Tuning a nanobody against a head-tail adaptor protein

The site on this head-tail adaptor protein poses a problem of mixed chemistry. It is built mostly of beta strands, on which valines and a leucine lie among glutamates, lysines and arginines. A nanobody that covers the nonpolar side chains must also accommodate their charged neighbours.

The target sequence is: MRVLEFSVMGQQIEKRGDFSGLVAGSEQYMTAKFYFDREWAGKVKVAEFRRIDSKIAECFSEKITGNCCIVRTEVLHGKKWYVNVVGLGKDGMKLSTNRVEVKQEE

The starting nanobody is: QVQLVESGGGMVQPGGSLRLSCAASGFTIRKYRMSWVRRAPGKGPEWVSYIFAGGTIPIYADSVKGRFTISRDNAKNTLYLQMNSLKPEDTALYYCARGQKGGNGDTEYWGQGTQVTVSS

Predicted complex (target, then binder):
């Protein structure tokens, strides 16, 4: 099982480490691991995944627990998919990131 | 062409229940983060609940946990808020909202709002 890592600093998410050699549809699922800065502390965190390689874009959301969540099979079949993170605080505070693109070979 | 139309508000006694509806058009609610936000008199907006794209992950403000339930019916393209055990402090104008694409900004579209008044 491969782990895909991301750095999350303020409203910016970036790929962290090695994303080479990804092949669309080769894995049933992967683990996404997130490294959050202090701005994200105490927030409920949700990853939003989007696959856009057909007329109908597919979207999936995963709650981040222990700084990790799964990347579902449906997302992993895409040549391109995107992830962003949303953090929800108690006092109406909401923090969200850009989308980062993950490319996969056929 | 995006439209959000809230309904189901009204006057209710403490302890009562209401179900709010938000009919969406111009987009598919399944594909977007959807939320309920409220404005009490003299206060700024307060998020109440979120339901995230592609899934059924509901998140609630602490003030409403256990009393309110967010849901959506993708076939009817409609978002709901079931409100039980209502309290006077729940009195507010309730808005249905759609989140923005991408990571910047919070809410791209709002409805007109539906008034909920809880008083004896």
């Amino acid at each position: 099982m491969r782990v895909l890592e991301f750095s999350v600093m303020g409203q910016q998410i970036e790929k962290r480490g090695d994303f080479s050699g990804l092949v669309a549809g080769s894995e049933q699922y992967m683990t996404a691991k997130f490294y959050f800065d202090r701005e994200w502390a105490g927030k409920v965190k949700v990853a939003e995944f989007r696959r856009i390689d057909s007329k109908i874009a597919e979207c999936f959301s995963e709650k981040i627990t222990g700084n990790c969540c799964i990347v579902r099979t449906e997302v992993l079949h895409g040549k391109k998919w995107y992830v962003n993170v949303v953090g929800l605080g108690k006092d109406g505070m909401k923090l969200s990131t850009n989308r980062v693109e993950v490319k996969q070979e056929e | 062409q995006v439209q959000l139309v809230e309904s189901g508000g009204g006057m209710v006694q403490p302890g009562g229940s209401l179900r709010l509806s938000c009919a969406a058009s111009g987009f598919t609610i399944r594909k977007y983060r959807m939320s309920w936000v409220r404005r009490a008199p003299g206060k700024g907006p307060e998020w109440v609940s979120y339901i995230f794209a592609g899934g059924t992950i509901p998140i609630y403000a602490d003030s409403v946990k256990g009393r309110f339930t967010i849901s959506r019916d993708n076939a009817k393209n409609t978002l709901y808020l079931q409100m039980n055990s209502l309290k006077p402090e729940d009195t507010a104008l309730y808005y249905c909202a759609r989140g923005q694409k991408g990571g910047n900004g919070d809410t791209e579209y709002w409805g007109q709002g539906t008034q909920v008044t809880v008083s004896s």

Every structure and outcome here is computed, and none is measured.

In the starting model, CDR2 residues Y50, F52 and I59, with framework W47, cover a patch formed by target V44, V46, V86 and L88. Around it, binder R33, D62 and D106 form salt bridges with target E48, K90 and K94, respectively. Each round applies mutations to the running best, initially this nanobody, and is judged against it.

Round 1 combines Y50→W, F52→I and A53→S in CDR2 with D106→P in CDR3. Y50 rests on target L88 and K94, F52 on the nonpolar patch and target E48. The A53 backbone hydrogen-bonds to target S61, and D106 pairs with target K94. Predicted affinity falls. No reliable pose emerges, though proline cannot supply a salt bridge.

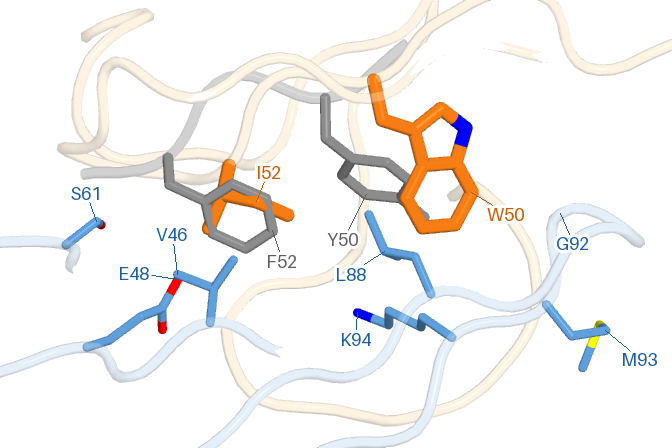
F52→I and Y50→W near target V46, E48, L88 and K94, with old side chains gray, new ones orange and target residues blue. These views use one predicted model apiece and draw its polar contacts as dashes; only those that persist from model to model count as bonds in the text.

Round 2 makes R33→Y in CDR1 and Y50→H. The arginine pairs with target E48, and the tyrosine lies against target L88 and K94. The combination is expected to hurt. The variant cannot be placed with confidence, but losing the charge opposite target E48 is a plausible cost.

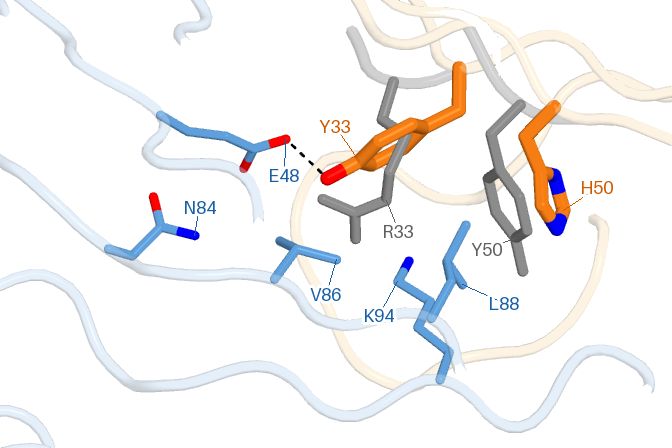
R33→Y and Y50→H beside target E48, V86, L88 and K94.

Round 3 introduces K31→S in CDR1 and G102→L, G103→E and G105→Y in CDR3. K31 grazes target R50, G102 target T97 and R99, and G105 target K94 and S96, while G103 shares a backbone hydrogen bond with target T97. This variant is expected to be a weaker binder. Its pose is uncertain, and replacing several glycines may restrict the shapes the loop can adopt.

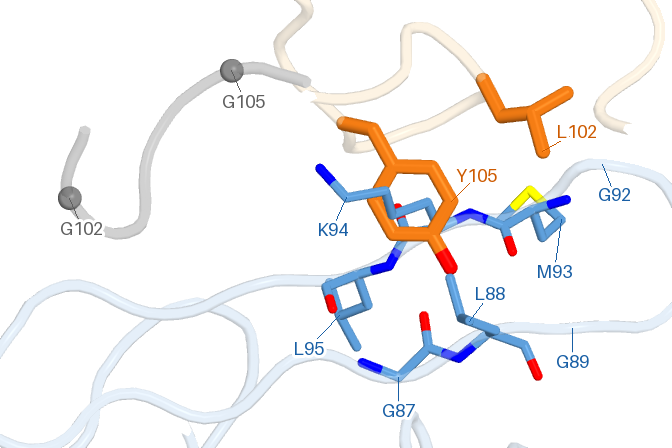
G102→L and G105→Y, with the variant laid onto the earlier pose, near target L88, G92 and K94.

Round 4 tries F52→L, G102→V and G103→N. F52 covers target V46, E48, V86 and L88, and the glycines lie by target T97, to which G103 bonds. The set is predicted to impair binding. Without a dependable pose, the loss of the aromatic ring cannot be separated from the changes to the loop.

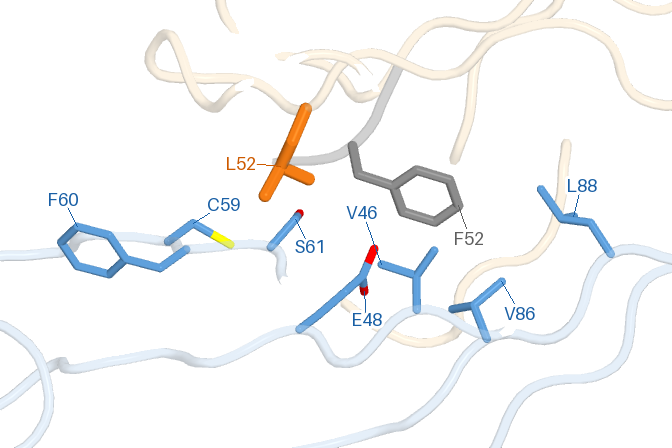
F52→L among target V46, E48, V86 and L88.

Round 5 brings together I57→K, K101→N, G105→E and D106→W. I57, in CDR2, leans on target S61 and E62. K101 brushes target R99, G105 lies near target K94 and S96, and D106 pairs with that lysine. Predicted affinity falls, so the starting design remains the running best. The new contacts are unresolved, though removing the acid facing target K94 may contribute.

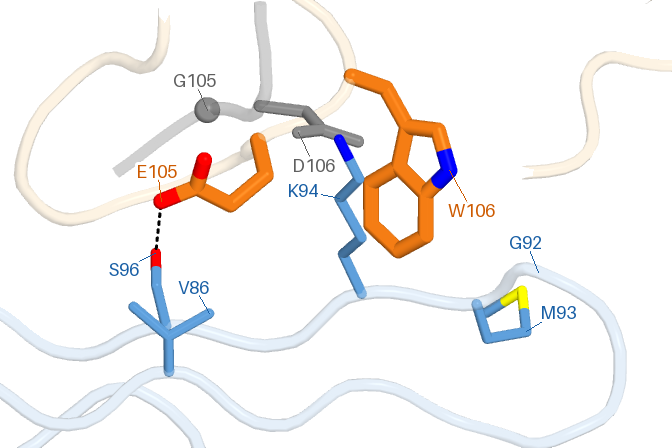
D106→W and G105→E near target V86, K94 and S96.

Round 6 makes K101→Q and G102→E in CDR3. Both old residues touch target R99 only lightly, and the glycine also skims target T97. Predicted affinity rises sharply, and this becomes the running best. Q101 settles against target N84 and R99, whereas E102 finds no lasting partner. Elsewhere, binder R33 packs against target E48 and binder E108 gains a salt bridge with target K94. A neutral amide probably sits beside arginine more easily than lysine does, and the added acid may suit this basic region.

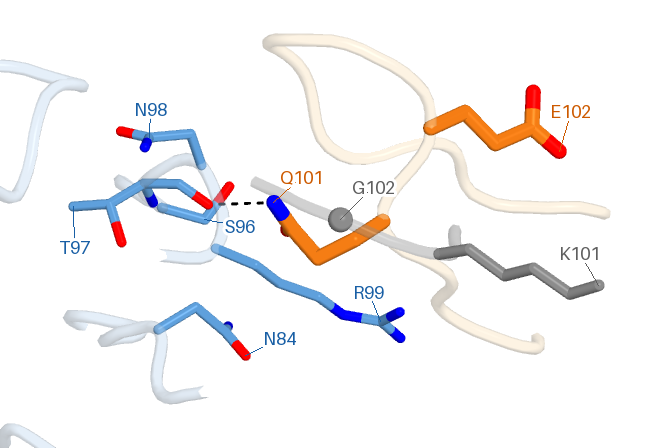
K101→Q and G102→E near target N84, T97 and R99.

Round 7 adds R30→G in CDR1 and Q100→E and G103→E in CDR3, at positions that hold no steady contact in the running best. The mutations are expected to help and are carried forward. Only E103 reaches the target, grazing N98 and R99. Binder R33 and Y50 now meet target V86, R33 moves away from target K94, and binder W47 trades target L88 and G89 for K94. The direct contacts explain little, but each mutation makes the binder more negative, which may favor its approach to the target's basic residues.

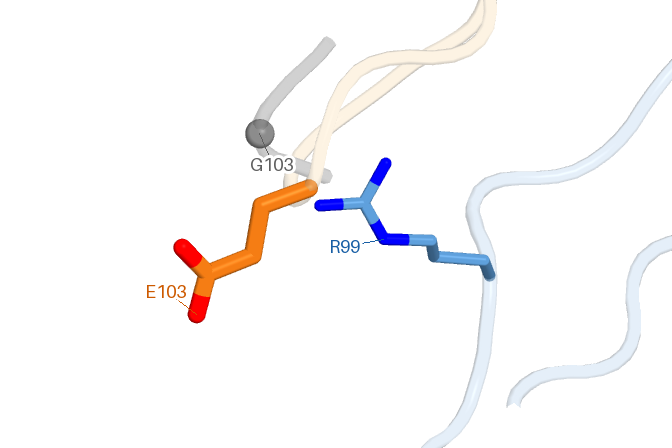
G103→E beside target R99, with the old binder laid onto the new pose.

Round 8 pairs T56→S in CDR2 with Q101→K. T56 rests on target S61. Q101 now lies among target R50, N84 and R99, hydrogen-bonding to the backbone of target T97 and, through its own backbone, to R99. The pair is predicted to be very damaging. The pose shifts, S56 loses contact, and K101 still touches target N84 and R99 but makes neither hydrogen bond. Lost bonds and a positive charge among arginines are the likely costs.

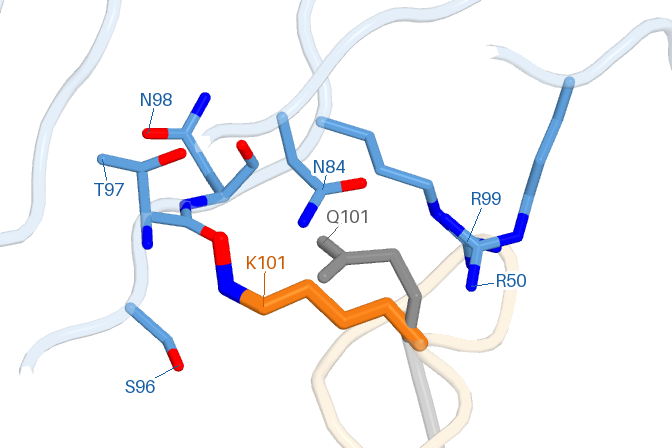
Q101→K among target R50, N84, T97 and R99.

Round 9 combines F52→V, A53→Y, G54→Q and G105→W. F52 covers target V46, E48, S61 and V86, and A53 touches target C59. The backbones of A53 and G54 bond to target S61 and R72, respectively, while G105 skims target N98. Predicted affinity falls steeply. No trustworthy pose results, but shrinking the phenylalanine while enlarging its neighbours may spoil the fit of CDR2.

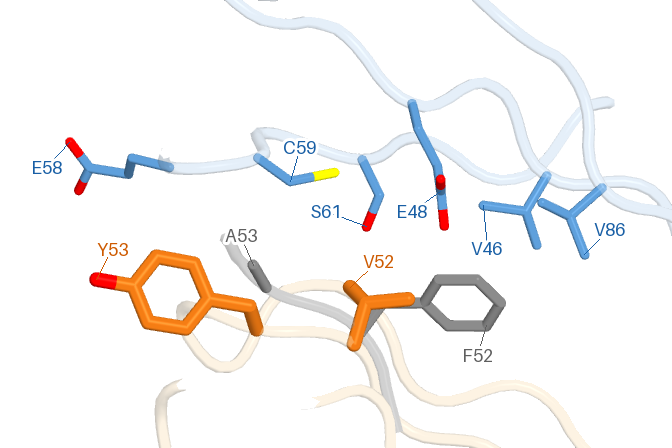
F52→V and A53→Y near target V46, E48, C59 and S61.

Round 10 makes R33→L and E108→I. R33 pairs with target E48 and touches target V86, with the like charge of target R50 nearby. E108, in CDR3, pairs with target K94. The variant is expected to be a much weaker binder. Its placement is uncertain, but neither hydrocarbon side chain can form a salt bridge, which probably matters.

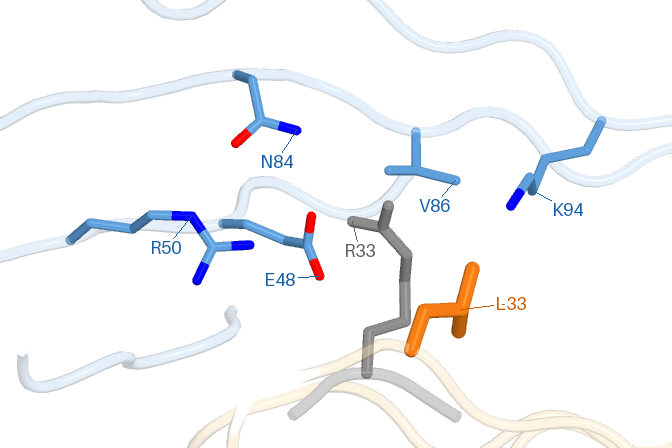
R33→L near target E48, R50, V86 and K94.

Round 11 tries Y50→S, T56→V, E102→D and D106→S. Y50 contacts target V86 and K94, T56 meets target S61, and E102 brushes target R99. D106 pairs with target K94 and hydrogen-bonds to target S96. These mutations are expected to hurt badly. The model settles on no clear pose, although removing both the ring and an acid around target K94 is a reasonable suspect.

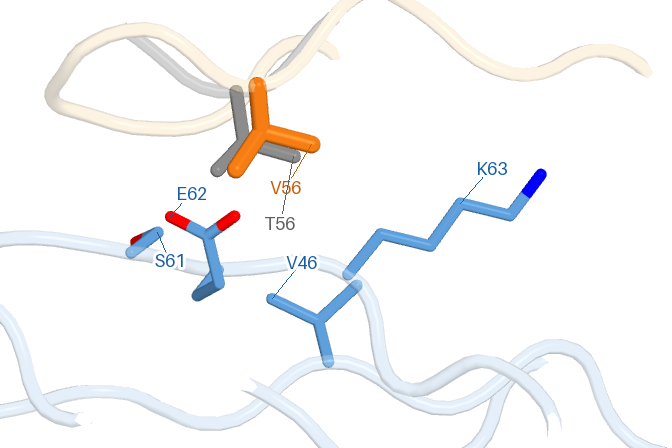
T56→V near target V46, S61, E62 and K63.

Round 12 introduces G55→R in CDR2 and G105→R, where the glycines lightly touch target S61 and N98, respectively. The pair is predicted to impair binding greatly. The binder shifts, R55 comes close to target R72, and R105 finds no steady partner. Charge repulsion is a likely cause, perhaps together with lost flexibility.

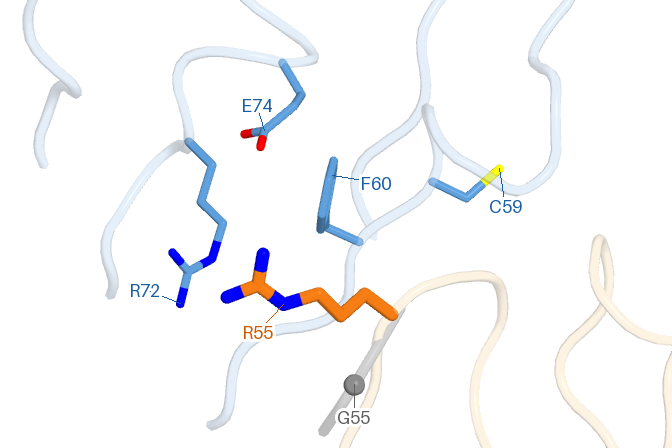
G55→R near target C59, F60, R72 and E74.

Round 13 makes G55→S and D106→E. G55 grazes target S61, while D106 bonds to target K94 and S96. The mutations are predicted to be tolerated, with essentially no change, and the running best stays. S55 remains a glancing contact, and E106 keeps both the salt bridge and the hydrogen bond, suggesting that either length of acid serves here.

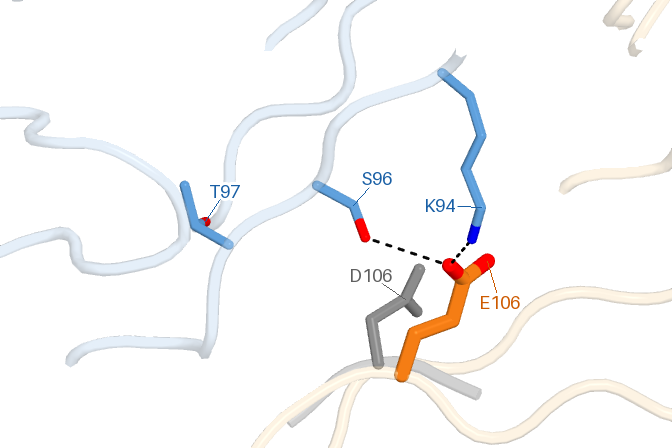
D106→E beside target K94, S96 and T97.

Round 14 combines Q101→K with E103→G. Q101 is nestled among target R50, N84, T97 and R99, and E103 skims target N98 and R99. Predicted affinity falls a long way. K101 retains only its packing against target R99, and G103 has no stable contact. Lysine at 101 is shared with round 8, which strengthens the case against it, although neither round tests it alone.

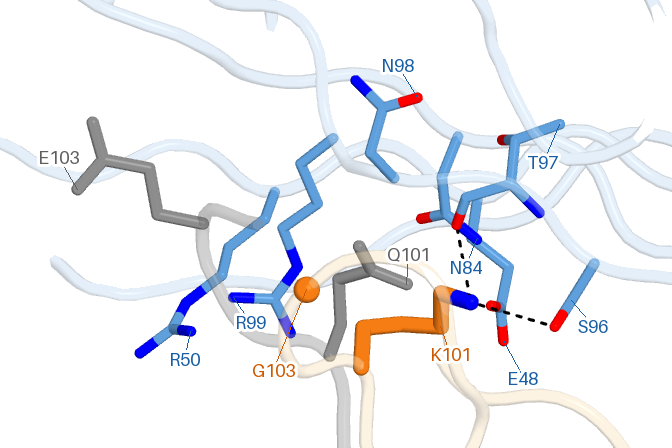
Q101→K and E103→G near target R50, N84, N98 and R99.

Round 15 brings T56→D together with G99→H, E102→L and N104→D in CDR3. T56 rests on target S61, G99 has no regular partner, and E102 and N104 brush target R99 and N98, respectively. Predicted affinity holds about level, and the set is not kept. Neither aspartate keeps a contact, H99 grazes target K94, and L102 grazes target R99. The contact made by T56 thus seems dispensable, which again points to the lysine in round 8.

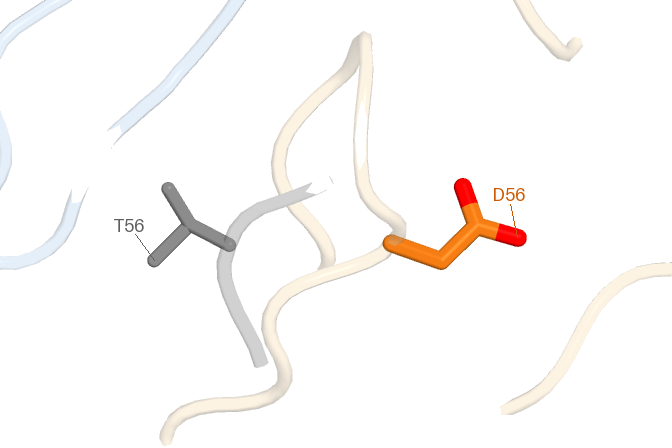
T56→D, with the old binder laid onto the new pose and no target residue close enough to draw.

Round 16 combines G55→S, T56→E, E102→T and D106→E. T56 and, more faintly, G55 touch target S61, E102 skims target R99, and D106 bonds to target K94 and S96. The set is predicted to improve binding and becomes the running best. S55 now hydrogen-bonds to the backbone of target S61, and T102 bonds backbone to backbone with target R99. E106 preserves the polar bonds, while E56 makes no steady contact. Elsewhere, the backbone of binder K31 gains a bond to target R50, and binder G54 loses its bond to target R72. Because S55 and E106 together are neutral in round 13, the gain probably depends on E56, T102 or the combination.

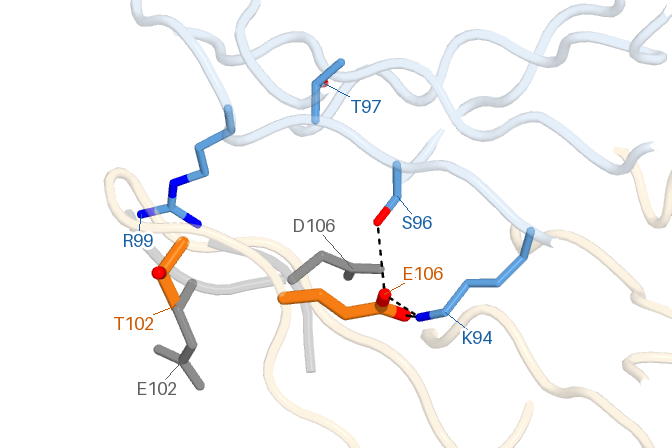
D106→E and E102→T near target K94, S96, T97 and R99.

Round 17 tries K31→N, E56→R, G105→Y and E106→D. K31 bonds through its backbone to target R50, E56 is unengaged, G105 brushes target N98, and E106 holds target K94 and S96. The result is expected to be a far weaker binder. In a shifted pose, N31 merely grazes target C59, R56 and Y105 lack partners, and binder R33 loses its packing against target E48 and V86. D106 keeps the polar bonds, so the added positive charge at 56, the bulk at 105 or the change at 31 is more likely responsible.

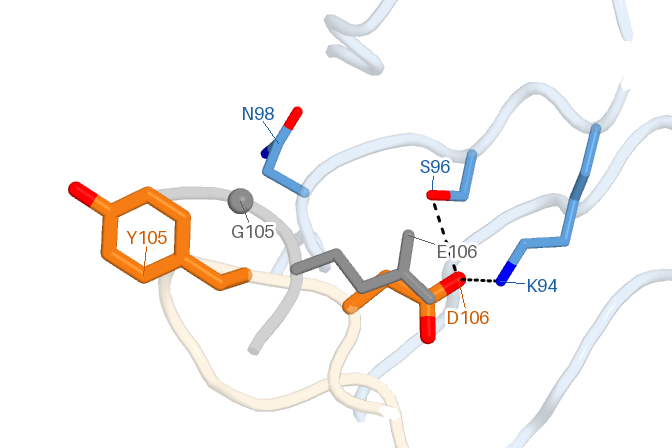
E106→D and G105→Y near target K94, S96 and N98.

Round 18 makes G30→N, G99→Q, T102→G and G105→Y. G30 and G99 have no steady contacts, T102 shares a backbone bond with target R99, and G105 skims target N98. The set is predicted to be strongly damaging. G102 loses the backbone bond, Q99 just reaches target K94, and N30 and Y105 engage nothing consistently. Binder K31 also loses its bond to target R50. Moving the glycines around may disturb the shape of CDR3.

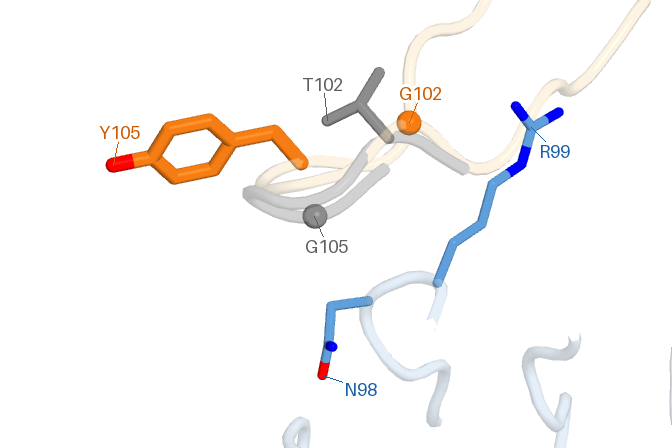
T102→G and G105→Y near target N98 and R99.

The best design overall is that of round 16, which is expected to be a much stronger binder than the start and has a confidently modelled interface. It carries R30→G, G55→S, T56→E, Q100→E, K101→Q, G102→T, G103→E and D106→E.

Its sequence is: QVQLVESGGGMVQPGGSLRLSCAASGFTIGKYRMSWVRRAPGKGPEWVSYIFAGSEIPIYADSVKGRFTISRDNAKNTLYLQMNSLKPEDTALYYCARGEQTENGETEYWGQGTQVTVSS

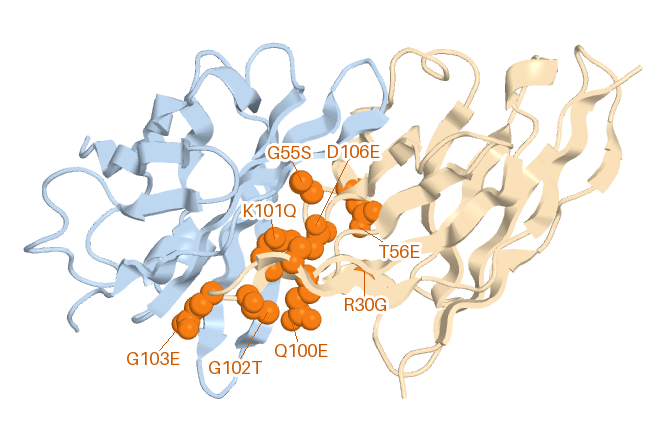
The whole final complex, with the target pale blue, the binder pale orange and side chains that differ from the start shown as orange spheres.

The predictions favor a binder that covers target V44, V46, V86 and L88 with aromatic side chains at 50 and 52 and isoleucines at 57 and 59, while framework W47 and D62 bond to the backbone of target G92 and K90. Around this core they favor matched charges, with arginine at 33 facing target E48 and acids at 106 and 108 facing target K94. Either aspartate or glutamate suits 106. Neutral polar residues complete the interface: glutamine at 101 and threonine at 102 along target T97 and R99, and serine at 55 against target S61.

The predictions disfavor lysine at 101, arginine at 55, and the loss of the core aromatics or the charged partners of target E48 and K94. Every variant that replaces binder G105 is also predicted to bind more weakly. Since no mutation is tested alone, these preferences are inferences from combinations, but together they favor keeping the nonpolar patch covered and bringing no extra positive charge near the target's arginines.